# Nanobody mutations against a RelE/ParE family toxin

Target, a type II toxin-antitoxin system RelE/ParE family toxin from Actinomycetes: MSAEGGWAEQRREAALVHEQRLREKQAGETARARVLVEDFLVRARAQGVEPEPLLARDYSGGGPYRTGLRGWYVRANRSAAIGEDGEFYVLTVAGGLVARLRGSRPEPSDPPITLGKGGRDGESIDLRDALARVVPES

Starting nanobody and first template, numbered sequentially: QVQLQESGGGLVQAGGSLRLSCAASGSLSSINLVGWYRQAPGKQRELVAVIGRGAPSYADSVKGRFTISRDNAKNTVYLQMDSLRPEDTAVYYCNAQKLGPGIKSYWGQGTQVTVSS

Predicted structure:
């Protein structure tokens, strides 16, 4: 039982604790976001705010492409939406001839608690506020 | 698969109260949204109340008078109806929805509520 093994092991354990703490924080944020989305769906139904067909763009801004999804856009630039299925969608798809002719369906993503974080034009907004602009909180 | 059975309807005088129950055959804990709808003769079915995990929401015509709740341990959804009015007369339906790809929606058979003046 050497002192060198103890110190190296202590560093590894500290790194594991930090990684676990980060995962727990992210999972907690996703869980809170999902409650906000559910509450939004409750409000949308009670207020009769109907979903609309969702369109996507490719990574170069080309399009639009049909997605086969219906929902509510939650960004002014229409880059993200809540589907009527309660899933969160980033409305960016691979482009190309097949996508132009047949559409392209994005996969759902975990909803973030803050939209647009890390984006360029100073454009972040809390998910709660974005949803409230579509259907006000009661 | 969830099956829903409503109960608690009946005849009541205006100003009275009723409590509707909706018993589920499957677990309600797997259901995202539960709600009550109603349909009066000659009218379209309309939302009365809906609840998920957070605060419930109500149609304006019943706000302050009706209260929806769910008890996942008992697999039951309730609608407490107070200060009833003749215009609340309708068949009341329980609804449950499981969100996600391929949304699933389940309906009860309905229970009649009649409010006499």

All structures and binding effects are computed, not measured, and reflect how a structure prediction model judges the interface.

## R53K, P56I, Q97D

In CDR2, R53 packs, salt-bridges and hydrogen-bonds with target E38, while P56 grazes target V42. CDR3's Q97 hydrogen-bonds to target R45. What follows from mutating all three?

Prediction: Affinity falls sharply, with no reliable pose. D97 complements R45's charge but may be too short.

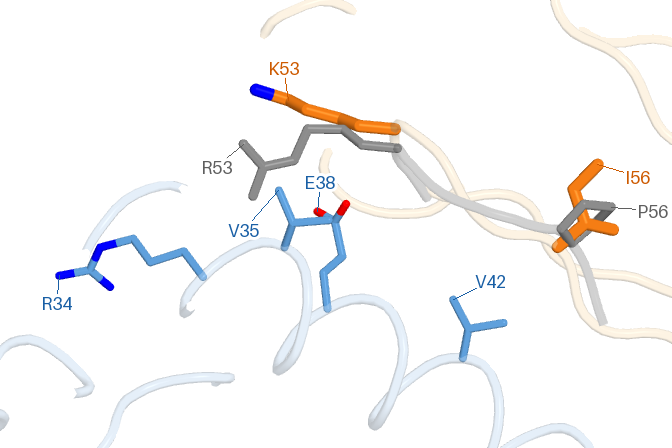
R53K and P56I on the template's pose near target E38 and V42, with old side chains gray, new ones orange and target residues blue. Dashes in these pictures mark polar contacts in a single prediction; some don't hold up in repeat predictions, and the text doesn't count them.

## G52S, R53K, G54P

Two glycines flank R53: G52 brushes target E38 and V42, and G54 brushes target D39. How does this CDR2 variant fare?

Prediction: A steep fall in affinity leaves no dependable pose. Replacing both glycines may restrict the loop's shape.

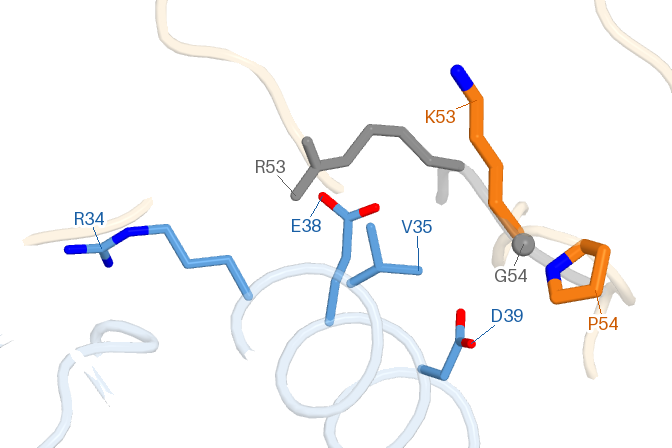
R53K and G54P on the template's pose, near target E38 and D39.

## N32D, Y58L, L99F

CDR1's N32 and CDR2's Y58 skim target E38 and A46, respectively; CDR3's L99 rests against target L41 and D85. What do these mutations do?

Prediction: Affinity drops heavily and placement becomes uncertain. Target E38 may repel D32, or F99 may fit poorly.

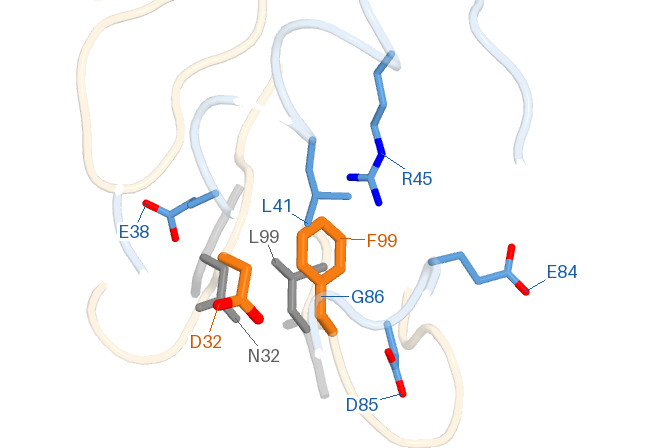
L99F and N32D on the template's pose, near target E38, L41 and D85.

## N32R, G52K, R53T

All three binder residues touch target E38, R53 most closely. What happens when positive charge moves from 53 to 32 and 52?

Prediction: No convincing complex forms, and affinity plummets. Despite its complementary charge, lysine may lack room at 52.

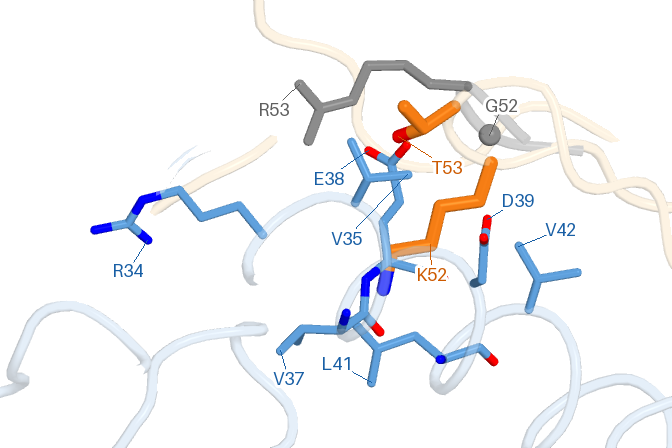
R53T and G52K on the template's pose, near target E38 and V42.

## G52K, G54Q, L99R

The glycines lie lightly against target E38, D39 and V42, and L99 against target L41 and D85. How do long polar replacements fare?

Prediction: Affinity falls far, without a settled pose. Crowding in CDR2 could outweigh any attraction between R99 and target D85.

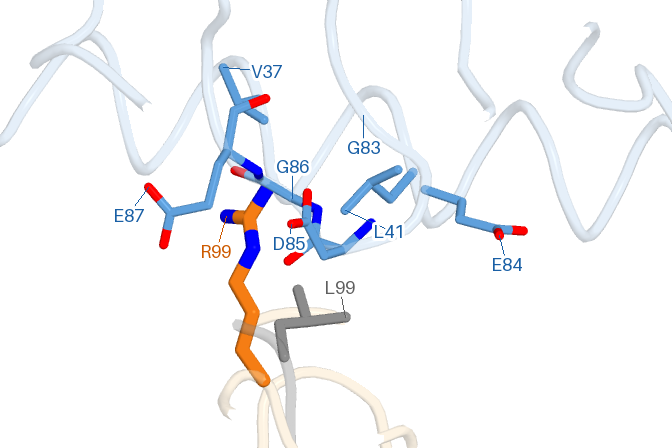
L99R on the template's pose, near target L41 and D85.

## G52K, G100D, I103R

G52 skims target E38 and V42. In CDR3, G100 shares a backbone hydrogen bond with target D85, which I103 also touches. What does charging all three do?

Prediction: The pose becomes unreliable as affinity falls steeply. Besides possible crowding from K52, D100 brings negative charge toward an acidic target loop.

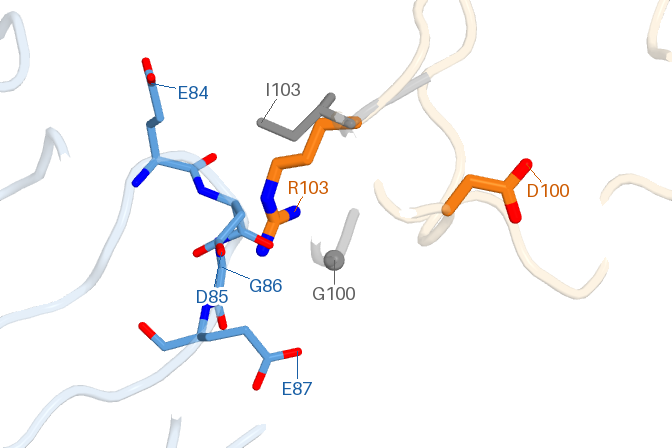
I103R and G100D on the template's pose, near target E84, D85 and E87.

## L33D, L99K, P101T

CDR1's L33 leans on target E38 and R45, L99 on target L41 and D85, and P101 grazes target D85 and E87. What if all become polar?

Prediction: Affinity is essentially unchanged, and the template stays. The pose differs, however: D33 meets target L97, K99 hydrogen-bonds to target G95's backbone, and T101 brushes target S60. This says little about their fit at the original site.

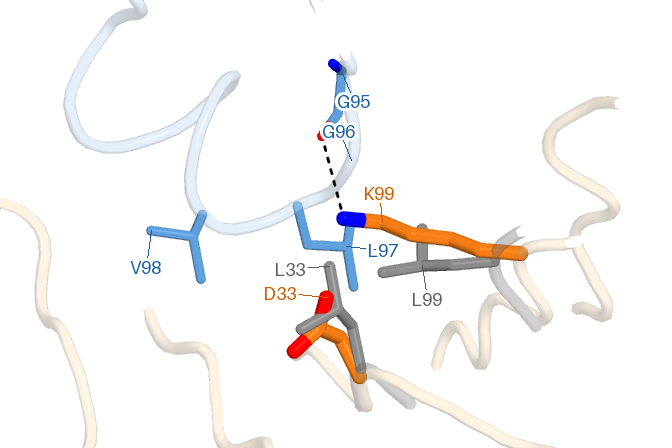
L33D and L99K near target G95 and L97, with the old binder overlaid on the variant's pose.

## G54R, G100Y, I103T

G54 skims target D39, while G100 and I103 hold target D85. How does this variant compare?

Prediction: Affinity is much lower, with no trustworthy pose. A bulky Y100 and smaller T103 could disturb the hold on D85.

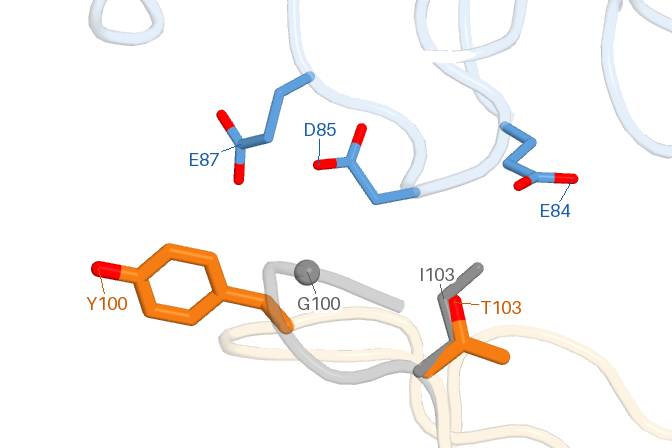
G100Y and I103T on the template's pose, near target D85 and E87.

## R53N, G54Y, P56T

R53 salt-bridges target E38, while G54 and P56 only brush target D39 and V42. What does remodelling this stretch do?

Prediction: Affinity rises, and this variant becomes the template. The salt bridge disappears, but N53, Y54 and A55 all make backbone hydrogen bonds with target E38. Y54 packs against target V35 and E38, and A55 against D39; T56 still grazes V42. These gains probably outweigh the losses, which include L33's contact with target E38 and L99's with L41.

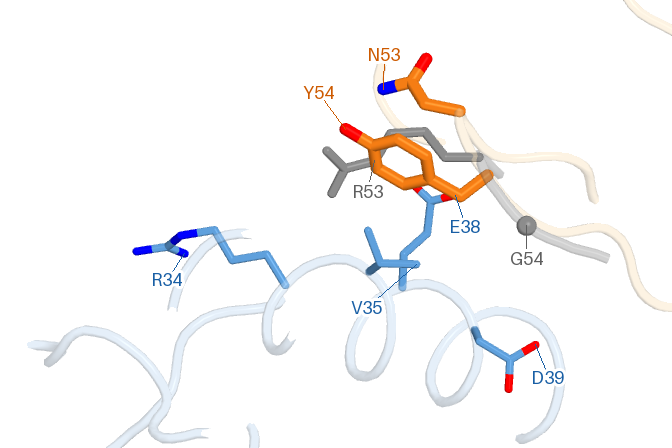
R53N and G54Y near target V35, E38 and D39.

## L33W, G52V, A55Y

L33 now rests on target R45, G52 skims target E38 and V42, and A55 contacts target E38 and D39. What does added bulk do?

Prediction: Affinity tumbles, and no pose is convincing. Larger side chains may push CDR2 away from the target helix.

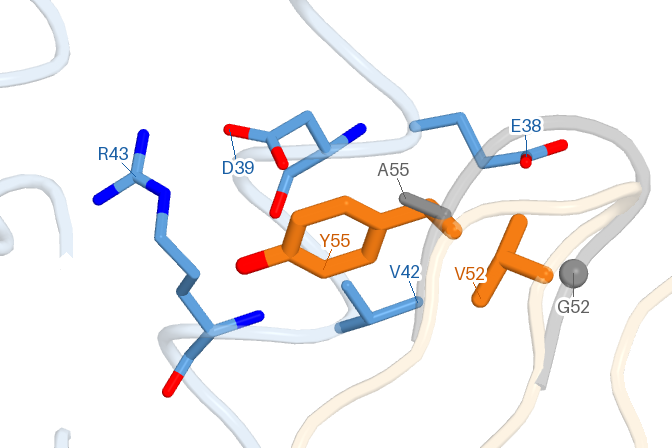
A55Y and G52V on the template's pose, near target E38, D39 and V42.

## Y54F, Q97Y, L99H

Y54 covers target V35 and E38, Q97 hydrogen-bonds to target R45, and L99 touches target D85. How do these ring-bearing replacements fare?

Prediction: The loss of affinity is large and the pose uncertain. F54 lacks only a hydroxyl, so the larger CDR3 changes are plausible culprits, though none is isolated.

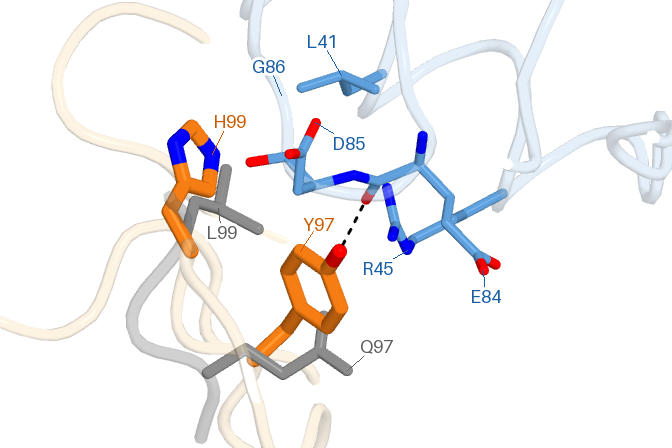
L99H and Q97Y near target L41, R45 and D85.

## L33F, Y54V, Y58F

L33 touches target R45, Y54 covers target V35 and E38, and Y58 brushes target A46 and Q47. What do these hydrophobic swaps do?

Prediction: Affinity falls. F33 reaches target L41, V42 and R45, A55 adds packing against E38 and V42, and F58 still grazes A46. V54 keeps the backbone hydrogen bond but loses tyrosine's packing, while G100 and I103 release target D85. Those losses apparently dominate.

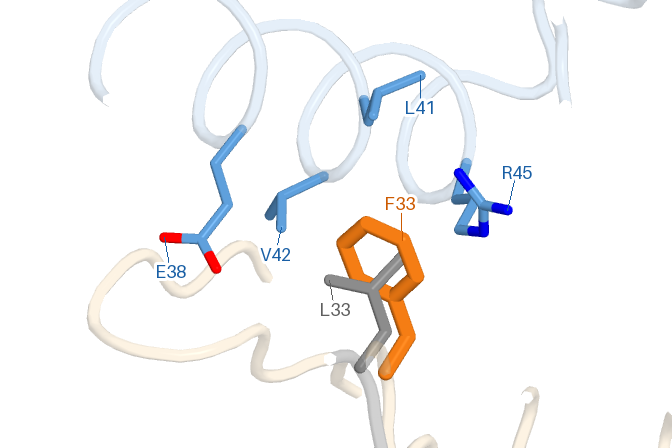
L33F near target L41, V42 and R45.

## L33I, N53G, G100Y

L33 meets target R45, while N53 and G100 make backbone hydrogen bonds with target E38 and D85, respectively. What follows from replacing them?

Prediction: Affinity declines steeply, leaving no credible pose. Backbone bonds depend on loop shape, which G53 or Y100 could alter.

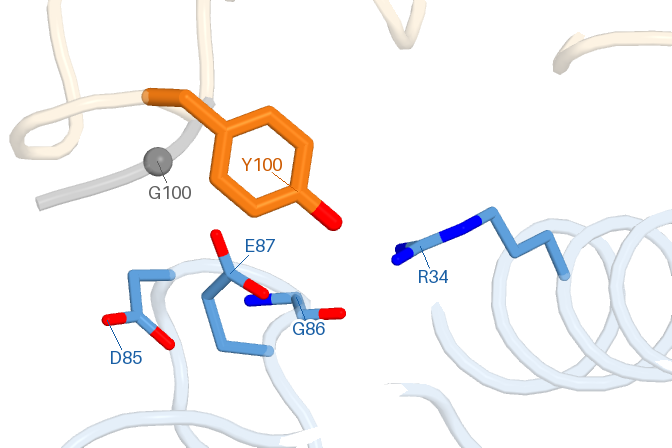
G100Y near target D85, G86 and E87.

## V50I, L99N, G100S

CDR2's V50 sits against target V42; L99 and G100 contact target D85. How do these modest size changes play out?

Prediction: Affinity falls markedly, and placement is unreliable. I50 may crowd target V42, while N99 gives up leucine's nonpolar surface.

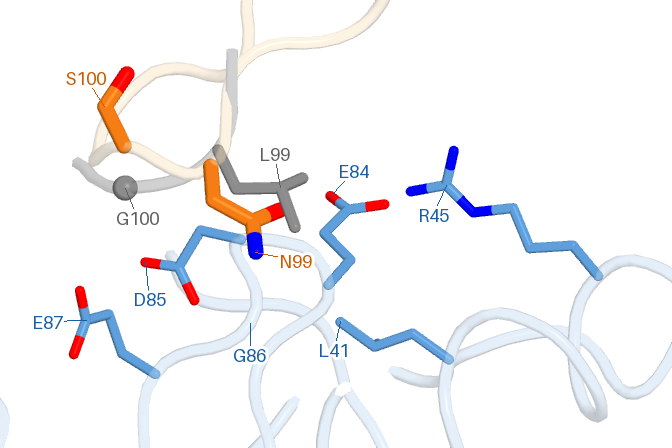
L99N and G100S near target L41 and D85.

## L33Q, G52K, Y54N

These binder residues line the target helix: L33 at R45, G52 lightly at E38 and V42, and Y54 at V35 and E38. What do polar replacements do?

Prediction: A large fall in affinity comes without a clear pose. Lost aromatic packing and a crowded position 52 could both contribute.

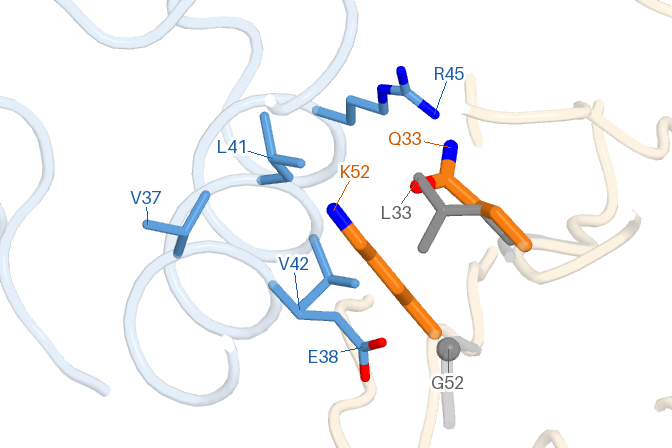
L33Q and G52K on the template's pose, near target E38, V42 and R45.

## V50F, G52S, Y54F

V50 and G52 face target V42, closely and lightly respectively, and Y54 covers target V35 and E38. Where does this variant land?

Prediction: Affinity ends far below the template's, with no dependable pose. F50 or S52 may leave too little room for the helix.

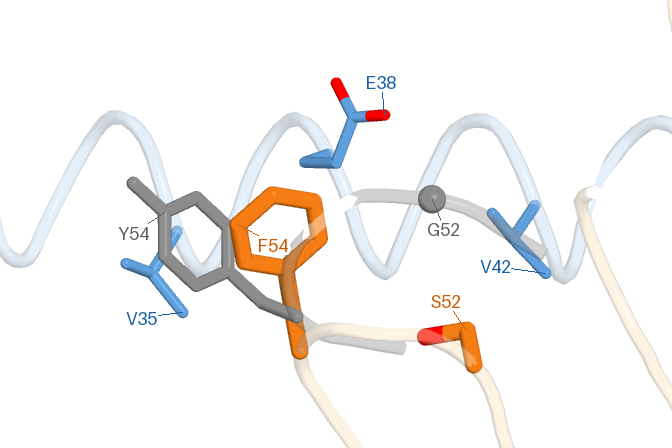
Y54F and G52S near target V35, E38 and V42.

## S57D, Q97E, G100R

CDR2's S57 lies against target V42, while Q97 and G100 hydrogen-bond with target R45 and D85, respectively. What do three new charges do?

Prediction: Affinity falls sharply, and the pose is unresolved. Burying D57 against nonpolar V42 could be costly.

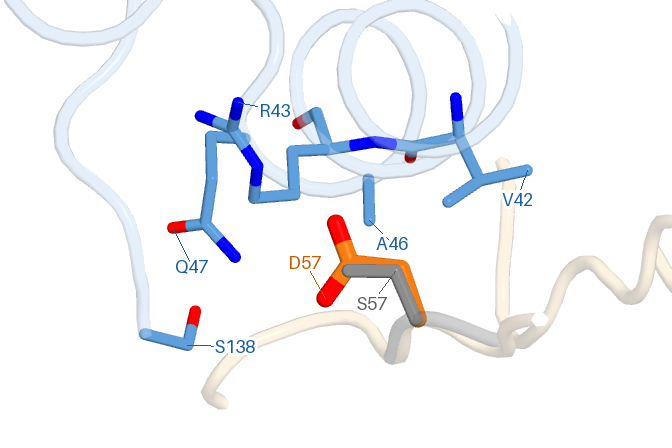
S57D on the template's pose, near target V42, R43 and A46.

## Q97E, K98R, G100R

Q97 and G100 hydrogen-bond with target R45 and D85; between them, K98 makes no lasting target contact. How does this combination fare?

Prediction: Affinity rises, making this the template. E97 salt-bridges target R45. R100 hydrogen-bonds to target D85's backbone and both packs and salt-bridges with target E87. Matched charges probably explain the gain, since R98 still has no stable contact. That points to S57D as the preceding variant's problem, although K98R also differs.

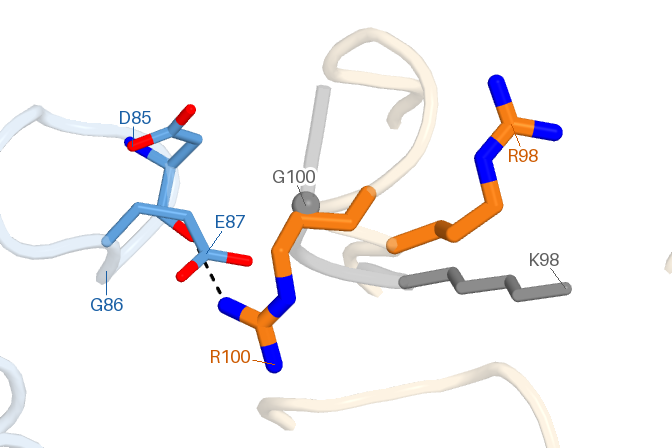
G100R and K98R near target D85, G86 and E87.

## What the target wants

The best design carries R53N, G54Y, P56T, Q97E, K98R and G100R. Its predicted affinity is far above the start's, with moderate confidence in the interface.

Final sequence: QVQLQESGGGLVQAGGSLRLSCAASGSLSSINLVGWYRQAPGKQRELVAVIGNYATSYADSVKGRFTISRDNAKNTVYLQMDSLRPEDTAVYYCNAERLRPGIKSYWGQGTQVTVSS

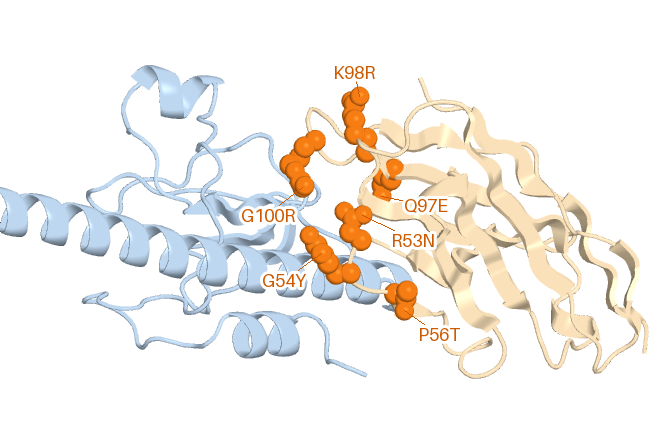
The final complex, with target pale blue, binder pale orange and mutated side chains as orange spheres.

Along the target helix, the predictions favor backbone hydrogen bonds from binder residues 53–55 to E38, tyrosine at 54 over V35, and compact V50 and S57 against V42. Target R45 suits glutamate at 97, with nonpolar support from L33 and framework L47. At the acidic target loop, they favor arginine at 100 for E87, with L99 against D85 and I103 against E84.

They discourage replacing G52, since every variant doing so fares far worse, as well as enlarging V50 or A55 and putting negative charge at 57 or 100. Because mutations always come in groups, these preferences remain inferences.